# Tuning a helical minibinder against a Clostridium sensor kinase

An aspartate on a β-strand, with flexible glycines just beyond it, is the landmark of this site on a Clostridium sensor histidine kinase. Our 81-residue minibinder lays two helices across it and the neighboring hydrophobic side chains.

Target: TEAMGRFSSNNRFASVDEKSEKFIEKSISSLREGLEEVRLTVRNLKPPREQLGLTKIETVINNFMLKTDIDTKLITKGDLSLVGYKQWKIIQESLQECLTNIIKYSKATKVSIIIEELNKFIKFNIKDNGIGCINIEKGIGIRGIEERCENENGKLIIDGGEGFSLIILLPK

Starting binder: NDEISKLLKSIKFQRTEQAKEYKIVSKKIKAKLKEAKESGASEDEIEELEEYLEYKKSRSKKNTKQYNELIKFLEEAKKQQ

Predicted structure:
């Protein structure tokens, strides 16, 4: 994921060479996207029993990065096989809602996402470098995230400093 | 080192940092508001800045409450170890 972001930046030999390099880079990115869609389609001809967890998170992030010019980083820590189904569902739904809000409101250029398995907790954190989201409290999605966290005895913080930040802590 | 203790340190640090960030953002908004009033900006622009400042103030208070609640939760979890 991070390698794709770095691949887009190159030297300046001449304007024609620069335009050709940008065209080639966009063509490679489009081919990678198409190949991934084919791989997902083949995978779904005999649908897997479940596609939850880290694989789904990575798919959501990759699609977000292909749709936007936002530099996005995912960091995972600990043994994610110990994350339960309900915890993954909360993380997935929260990630999707946060990325939607970032696209609509934040004007961010960078997003960082951390998923950490701890001894007693699962921690999810997403943060951007934008202007925040003035409509966060009015969004139905945020209320839903709060309710789901409370149902699992978790805690949620939405931090609106210079950018948008969401922290979820879920008991194991 | 206890993982709950490390979490507590991190959360307390984040609480402090968000308060600092609010002060910085608040000063920037107040400066823009003063400049807008002195330059004769439209009522709509001034109202928009005032609403943004009030939103940031309300958000910072809610964030402080949320961090305090999480700190209490972690402190209780630590006692049960």
């Amino acid at each position: 994921t991070e390698a794709m972001g770095r691949f887009s930046s190159n030297n300046r030999f001449a304007s024609v060479d620069e335009k050709s390099e940008k065209f080639i880079e966009k063509s490679i990115s489009s081919l990678r996207e198409g190949l991934e869609e084919v791989r997902l389609t083949v995978r779904n001809l005999k649908p897997p029993r479940e596609q939850l967890g880290l694989t789904k998170i990575e798919t959501v992030i990759n699609n977000f990065m292909l749709k936007t010019d936002i530099d996005t980083k995912l960091i995972t820590k600990g043994d994610l096989s110990l994350v339960g189904y309900k915890q993954w569902k909360i993380i997935q739904e929260s990630l999707q809602e946060c990325l939607t809000n970032i696209i609509k409101y934040s004007k961010a250029t960078k997003v960082s996402i951390i998923i950490e398995e701890l001894n007693k907790f699962i921690k999810f954190n997403i943060k951007d470098n934008g202007i925040g989201c003035i409509n966060i409290e009015k969004g139905i999605g945020i209320r839903g995230i709060e309710e789901r966290c409370e149902n699992e005895n978790g805690k949620l913080i939405i931090d609106g400093g210079e950018g948008f930040s969401l922290i979820i802590l879920l008991p194991k | 080192n206890d993982e709950i203790s490390k979490l507590l340190k991190s959360i307390k640090f984040q609480r402090t940092e968000q308060a600092k960030e609010y002060k910085i953002v608040s000063k920037k908004i107040k400066a823009k508001l003063k400049e807008a009033k002195e330059s004769g900006a439209s009522e709509d622009e001034i109202e928009e800045l005032e609403e943004y400042l009030e939103y940031k103030k309300s958000r910072s208070k809610k964030n402080t409450k949320q961090y305090n609640e999480l700190i209490k939760f972690l402190e209780e979890a630590k006692k049960q170890q």

That aspartate is the target's D159. Every structure and binding change here is computed by a model, and none is measured. Each variant is compared with the incumbent, the best design so far, and all mutations are in the binder.

## E21→K

What does reversing a charge on helix 1 do?

Prediction: The score is essentially unchanged. E21 hydrogen-bonds to the backbone of target E162. Lysine loses that bond and sits near the target's similarly charged K127, at no apparent net cost. E21 stays.

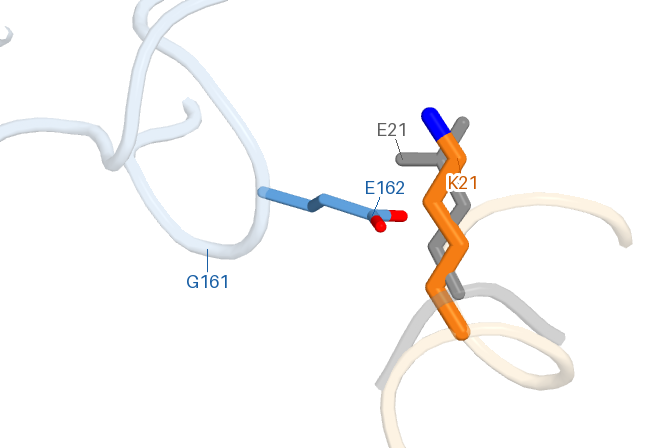
E21→K beside target G161 and E162, with the old side chain gray, the new one orange and target residues blue. These views use one predicted model apiece and draw its polar contacts as dashes; the description keeps to bonds found in a majority of the models.

## L7→A

How does a smaller side chain fare at position 7?

Prediction: The variant scores below the incumbent. L7, on helix 1, nestles against target L118, F121 and L169, and with alanine the complex cannot be modelled confidently. A methyl group is probably too small to cover this hydrophobic patch.

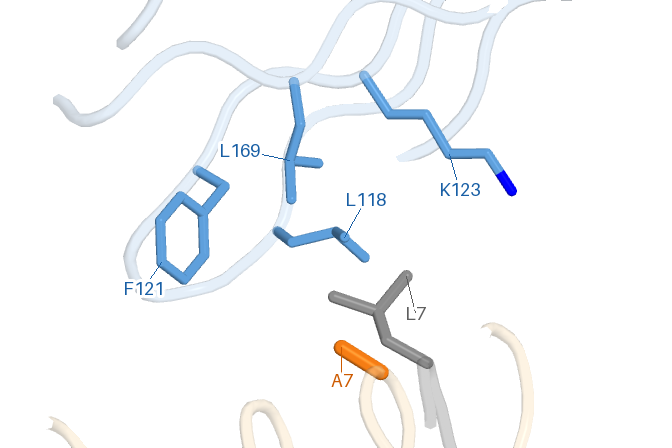
L7→A with target L118, F121, K123 and L169.

## Q66→I

What about isoleucine on helix 2?

Prediction: The predicted effect is strongly negative. Q66 rests on target I157 and hydrogen-bonds to the backbone of I158. The isoleucine variant has no reliable placement, perhaps because a side chain that branches so near its backbone fits badly against the strand.

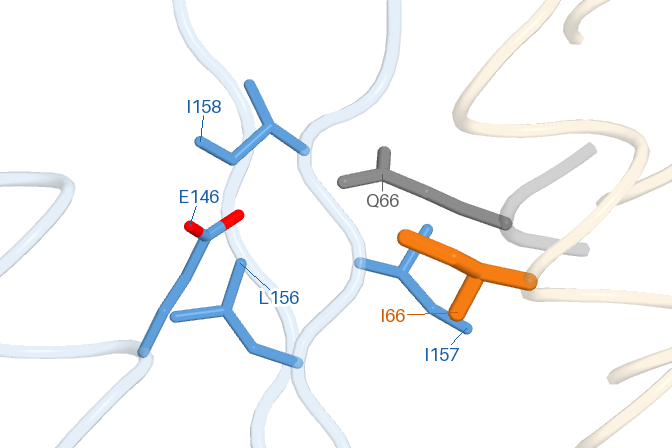
Q66→I with target L156, I157 and I158.

## Q66→G

And glycine at the same position?

Prediction: The variant is predicted to bind more tightly. Glycine only grazes target I157, so glutamine's hydrogen bond appears dispensable. The helix may settle differently: binder N63 gains a bond to the target's G160 backbone, and binder F73 reaches N153 and G154. G66 carries forward.

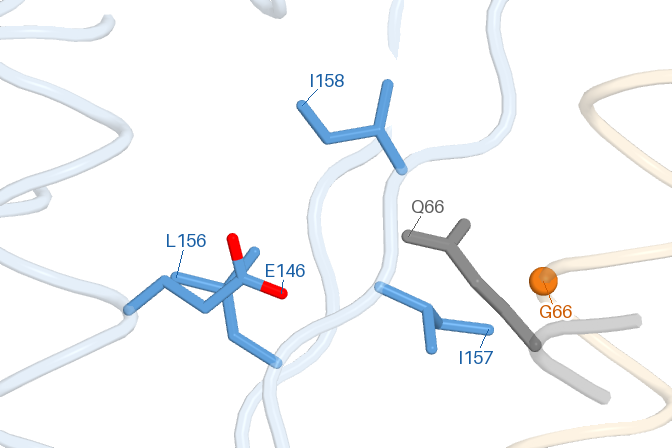
Q66→G with target L156, I157 and I158.

## N1→A and E3→Q

What follows from changing the N-terminal end?

Prediction: This pair scores far below the incumbent. N1 only brushes target K120, while E3 lies against L118 and N119 and bonds to the backbone of N119 and K120. The variant yields no trustworthy arrangement. E3 has more to lose, but neither mutation is tested alone.

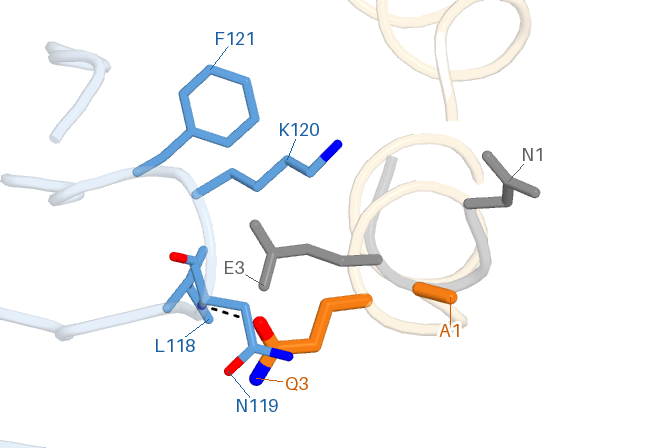
N1→A and E3→Q with target L118, N119, K120 and F121.

## R59→K

Can lysine stand in for arginine?

Prediction: The predicted effect is negative. R59, on helix 2, forms a salt bridge with target E137 and leans on G160. Lysine keeps the charge but holds no lasting contact, suggesting that arginine's reach and broad, flat tip matter.

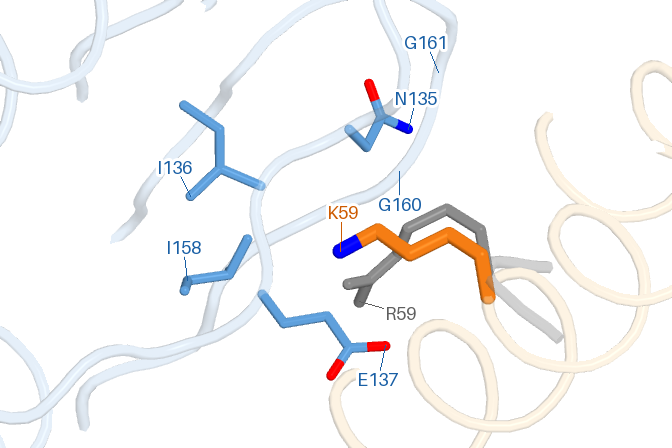
R59→K with target E137, G160 and G161.

## E21→K and K65→Q

How does the charge reversal fare alongside a helix 2 mutation?

Prediction: Together they score above the incumbent. K21 gives up a backbone bond to target E162 but also escapes that residue's negative charge, though it approaches K127. Position 65 stays off the interface. Elsewhere, binder K56 bonds to the target's G161 backbone and binder F73 meets L169. E21→K alone was neutral in the starting design, so credit is uncertain. Both mutations are kept.

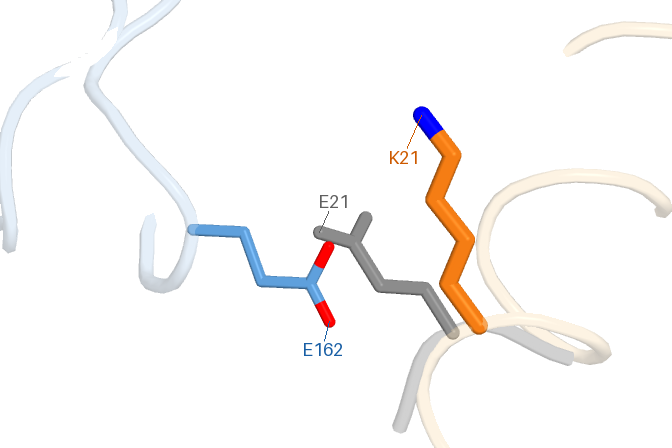
E21→K beside target E162.

## S10→E

What does an acid do at position 10?

Prediction: Binding is predicted to tighten. Serine, on helix 1, makes no regular contact, whereas the longer glutamate forms a salt bridge with target K123. That new charge pair is the likely benefit, and E10 joins the incumbent.

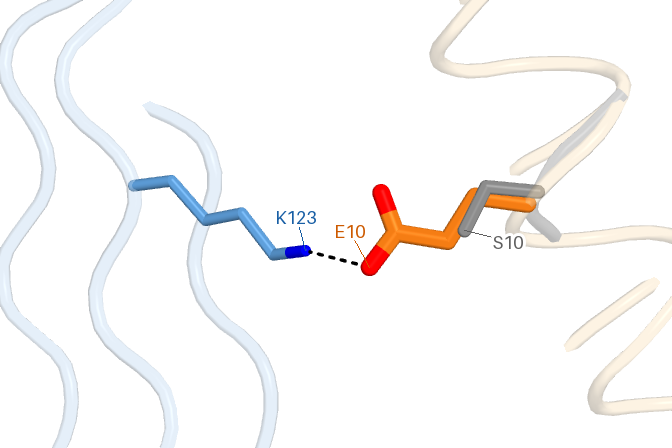
S10→E beside target K123.

## R59→K and Y67→H

What happens when lysine and histidine enter helix 2 together?

Prediction: The variant is predicted to bind much more weakly. Arginine's packing on target G160 and G161 gives way to a lysine bond with the G161 backbone. H67 keeps tyrosine's hydrogen bond to D159 but loses its contact with I157, and binder N63 lets go of D159. R59→K already scored lower alone, and the smaller ring may add to the cost.

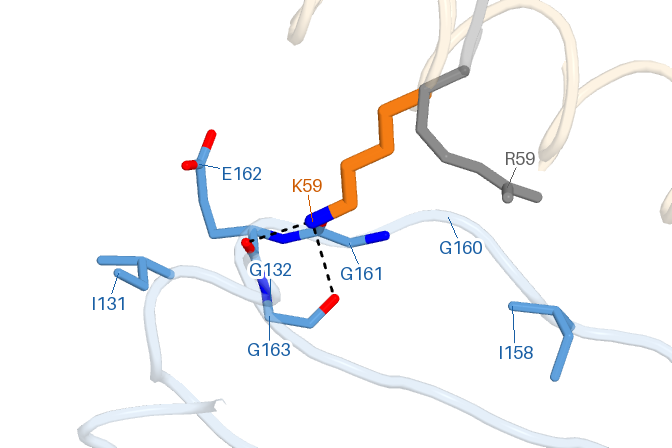
R59→K with target G160, G161 and E162.

## Q18→R and S26→I

How do these helix 1 substitutions fare?

Prediction: The predicted effect is positive. Q18 hardly reaches target D159, but arginine forms a salt bridge with it, bonds to the backbone of E162 and G163, and rests on S165. Binder Y22 also engages D159, while N63 loses its bonds to D159 and G160. Position 26 stays clear of the target, making R18 the likelier contributor, though it is not isolated. Both carry forward.

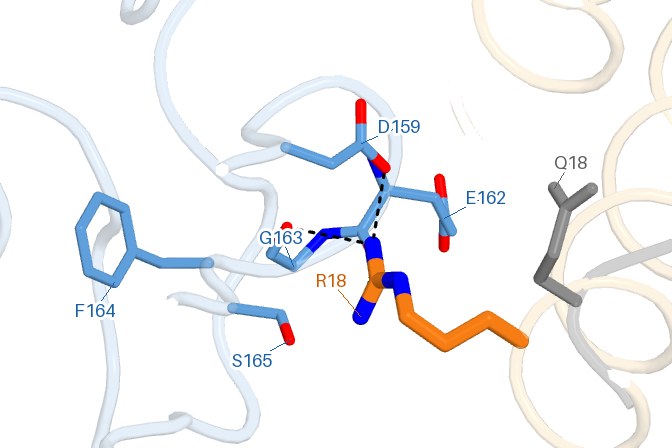
Q18→R with target D159, E162, G163 and S165.

## R18→V and R59→H

What if both arginines are replaced?

Prediction: The score falls far below the incumbent's. Valine loses all of R18's contacts. R59 now bridges to target E137 and D159, whereas the shorter, mostly neutral histidine keeps only the packing on G161. New salt bridges, from binder K62 to target E137 and binder E69 to target K155, apparently cannot compensate.

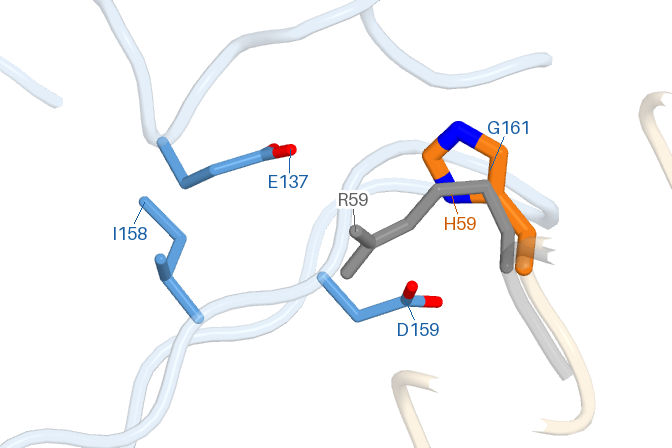
R59→H with target E137, D159 and G161.

## K9→E and G66→M

What do a surface charge swap and methionine do together?

Prediction: The variant scores about level with the incumbent. Position 9 makes no sustained contact with either charge. Methionine rests on target I157, which glycine only skims, without evident net benefit. Neither mutation is kept.

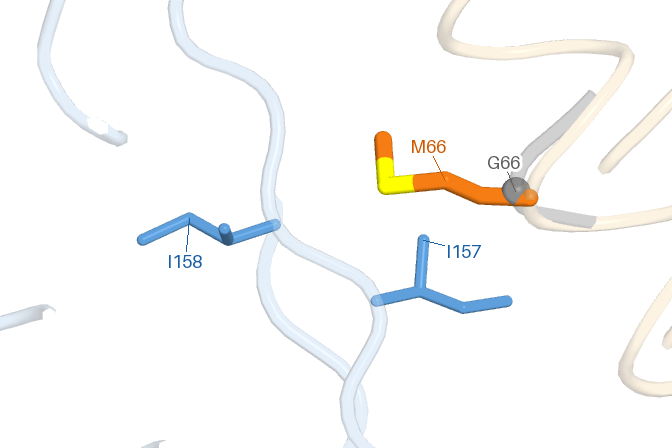
G66→M with target I157 and I158.

## Y55→H and N63→Q

How does helix 2 respond to a smaller ring and a longer amide?

Prediction: The predicted effect is strongly negative. Y55 lies against target I134 and bonds to the N135 backbone, and histidine does neither. Q63 touches D159 just as asparagine does. The lost tyrosine contacts are the more obvious suspect, although the pair shares the result.

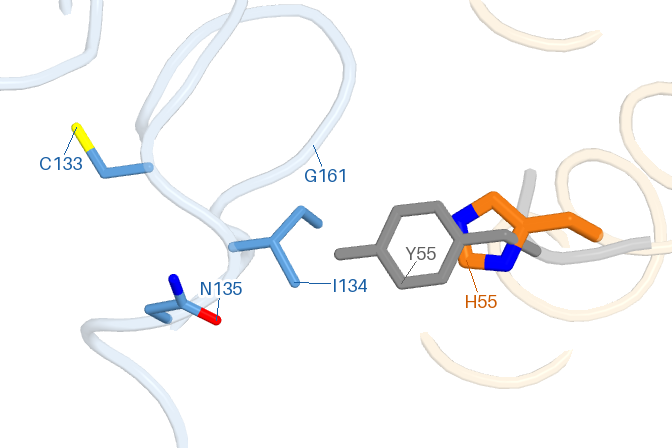
Y55→H with target C133, I134 and N135.

## G66→M

What does methionine do by itself?

Prediction: Predicted binding holds steady, and G66 stays. Methionine again adds contact with target I157. Since this long, unbranched chain is tolerated, isoleucine's earlier result probably reflects shape more than size.

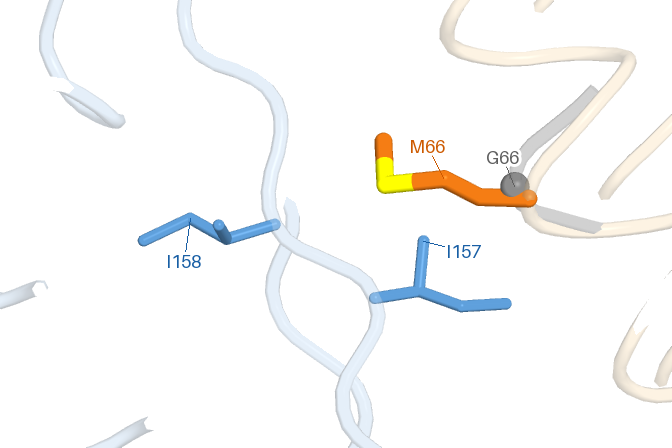
G66→M alone, with target I157 and I158.

## I4→L

Does branching matter at position 4?

Prediction: The two designs score about the same. Both isomers reach from helix 1 to target F121, suggesting that either hydrophobic shape serves. I4 remains.

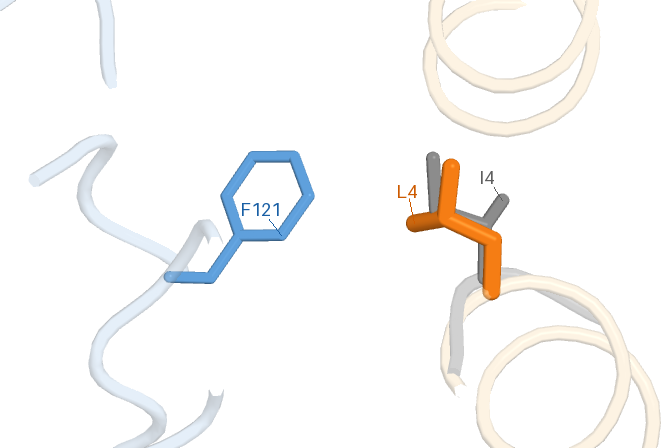
I4→L beside target F121.

## R59→T and L70→F

What comes of shrinking one helix 2 residue and enlarging another?

Prediction: Much weaker binding is predicted. Threonine loses the salt bridges to target E137 and D159 and scarcely reaches G161. Phenylalanine keeps leucine's contacts with K155, I157 and L169 and adds L156 and I167. Losing R59 plausibly dominates, but F70's own effect is unknown.

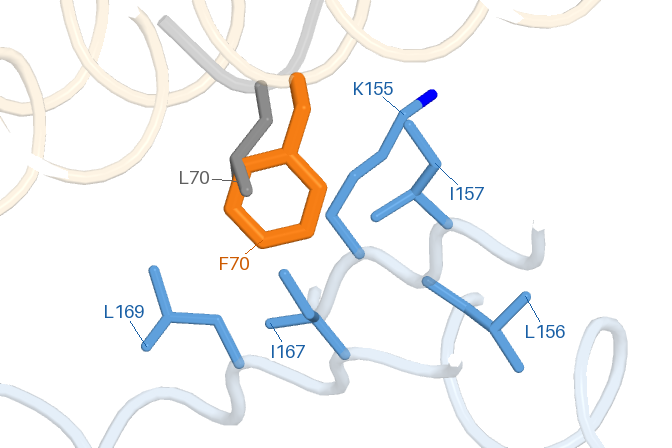
L70→F with target K155, L156, I157, I167 and L169.

## The resulting design

The best design carries S10→E, Q18→R, E21→K, S26→I, K65→Q and Q66→G. It scores far above the start, with a confidently predicted interface.

Final binder: NDEISKLLKEIKFQRTERAKKYKIVIKKIKAKLKEAKESGASEDEIEELEEYLEYKKSRSKKNTQGYNELIKFLEEAKKQQ

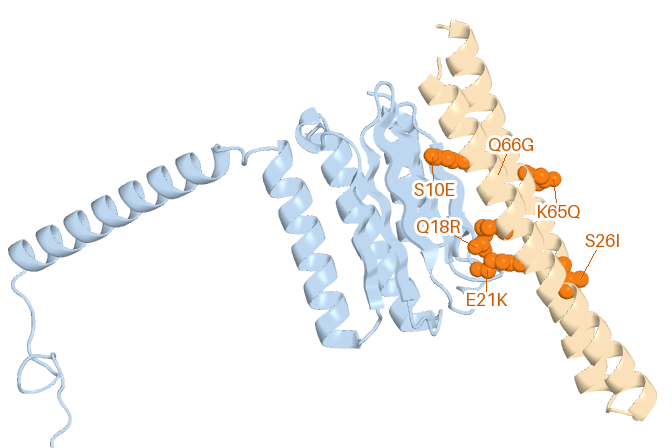
The final complex, with the target pale blue, the binder pale orange and mutated side chains as orange spheres.

## What this target wants

The predictions favor hydrophobic cover for the target's L118, F121, I157 and L169, supplied by binder I4, L7, Y67, L70, F73 and L74. At the edges, binder E3 bonds to the N119 loop and Y55 meets I134 and N135.

They also favor long, complementary charges: binder R18 and R59 at target D159 and E137, with Y22 bonding alongside, and binder E10 opposite target K123.

Position 66 accepts glycine or methionine, and position 4 isoleucine or leucine. The predictions argue against alanine at 7, isoleucine at 66 and replacing R59, since every variant without it scores lower. Changes to E3, R18, Y55 and Y67 also deserve caution, though that evidence comes only from paired mutations.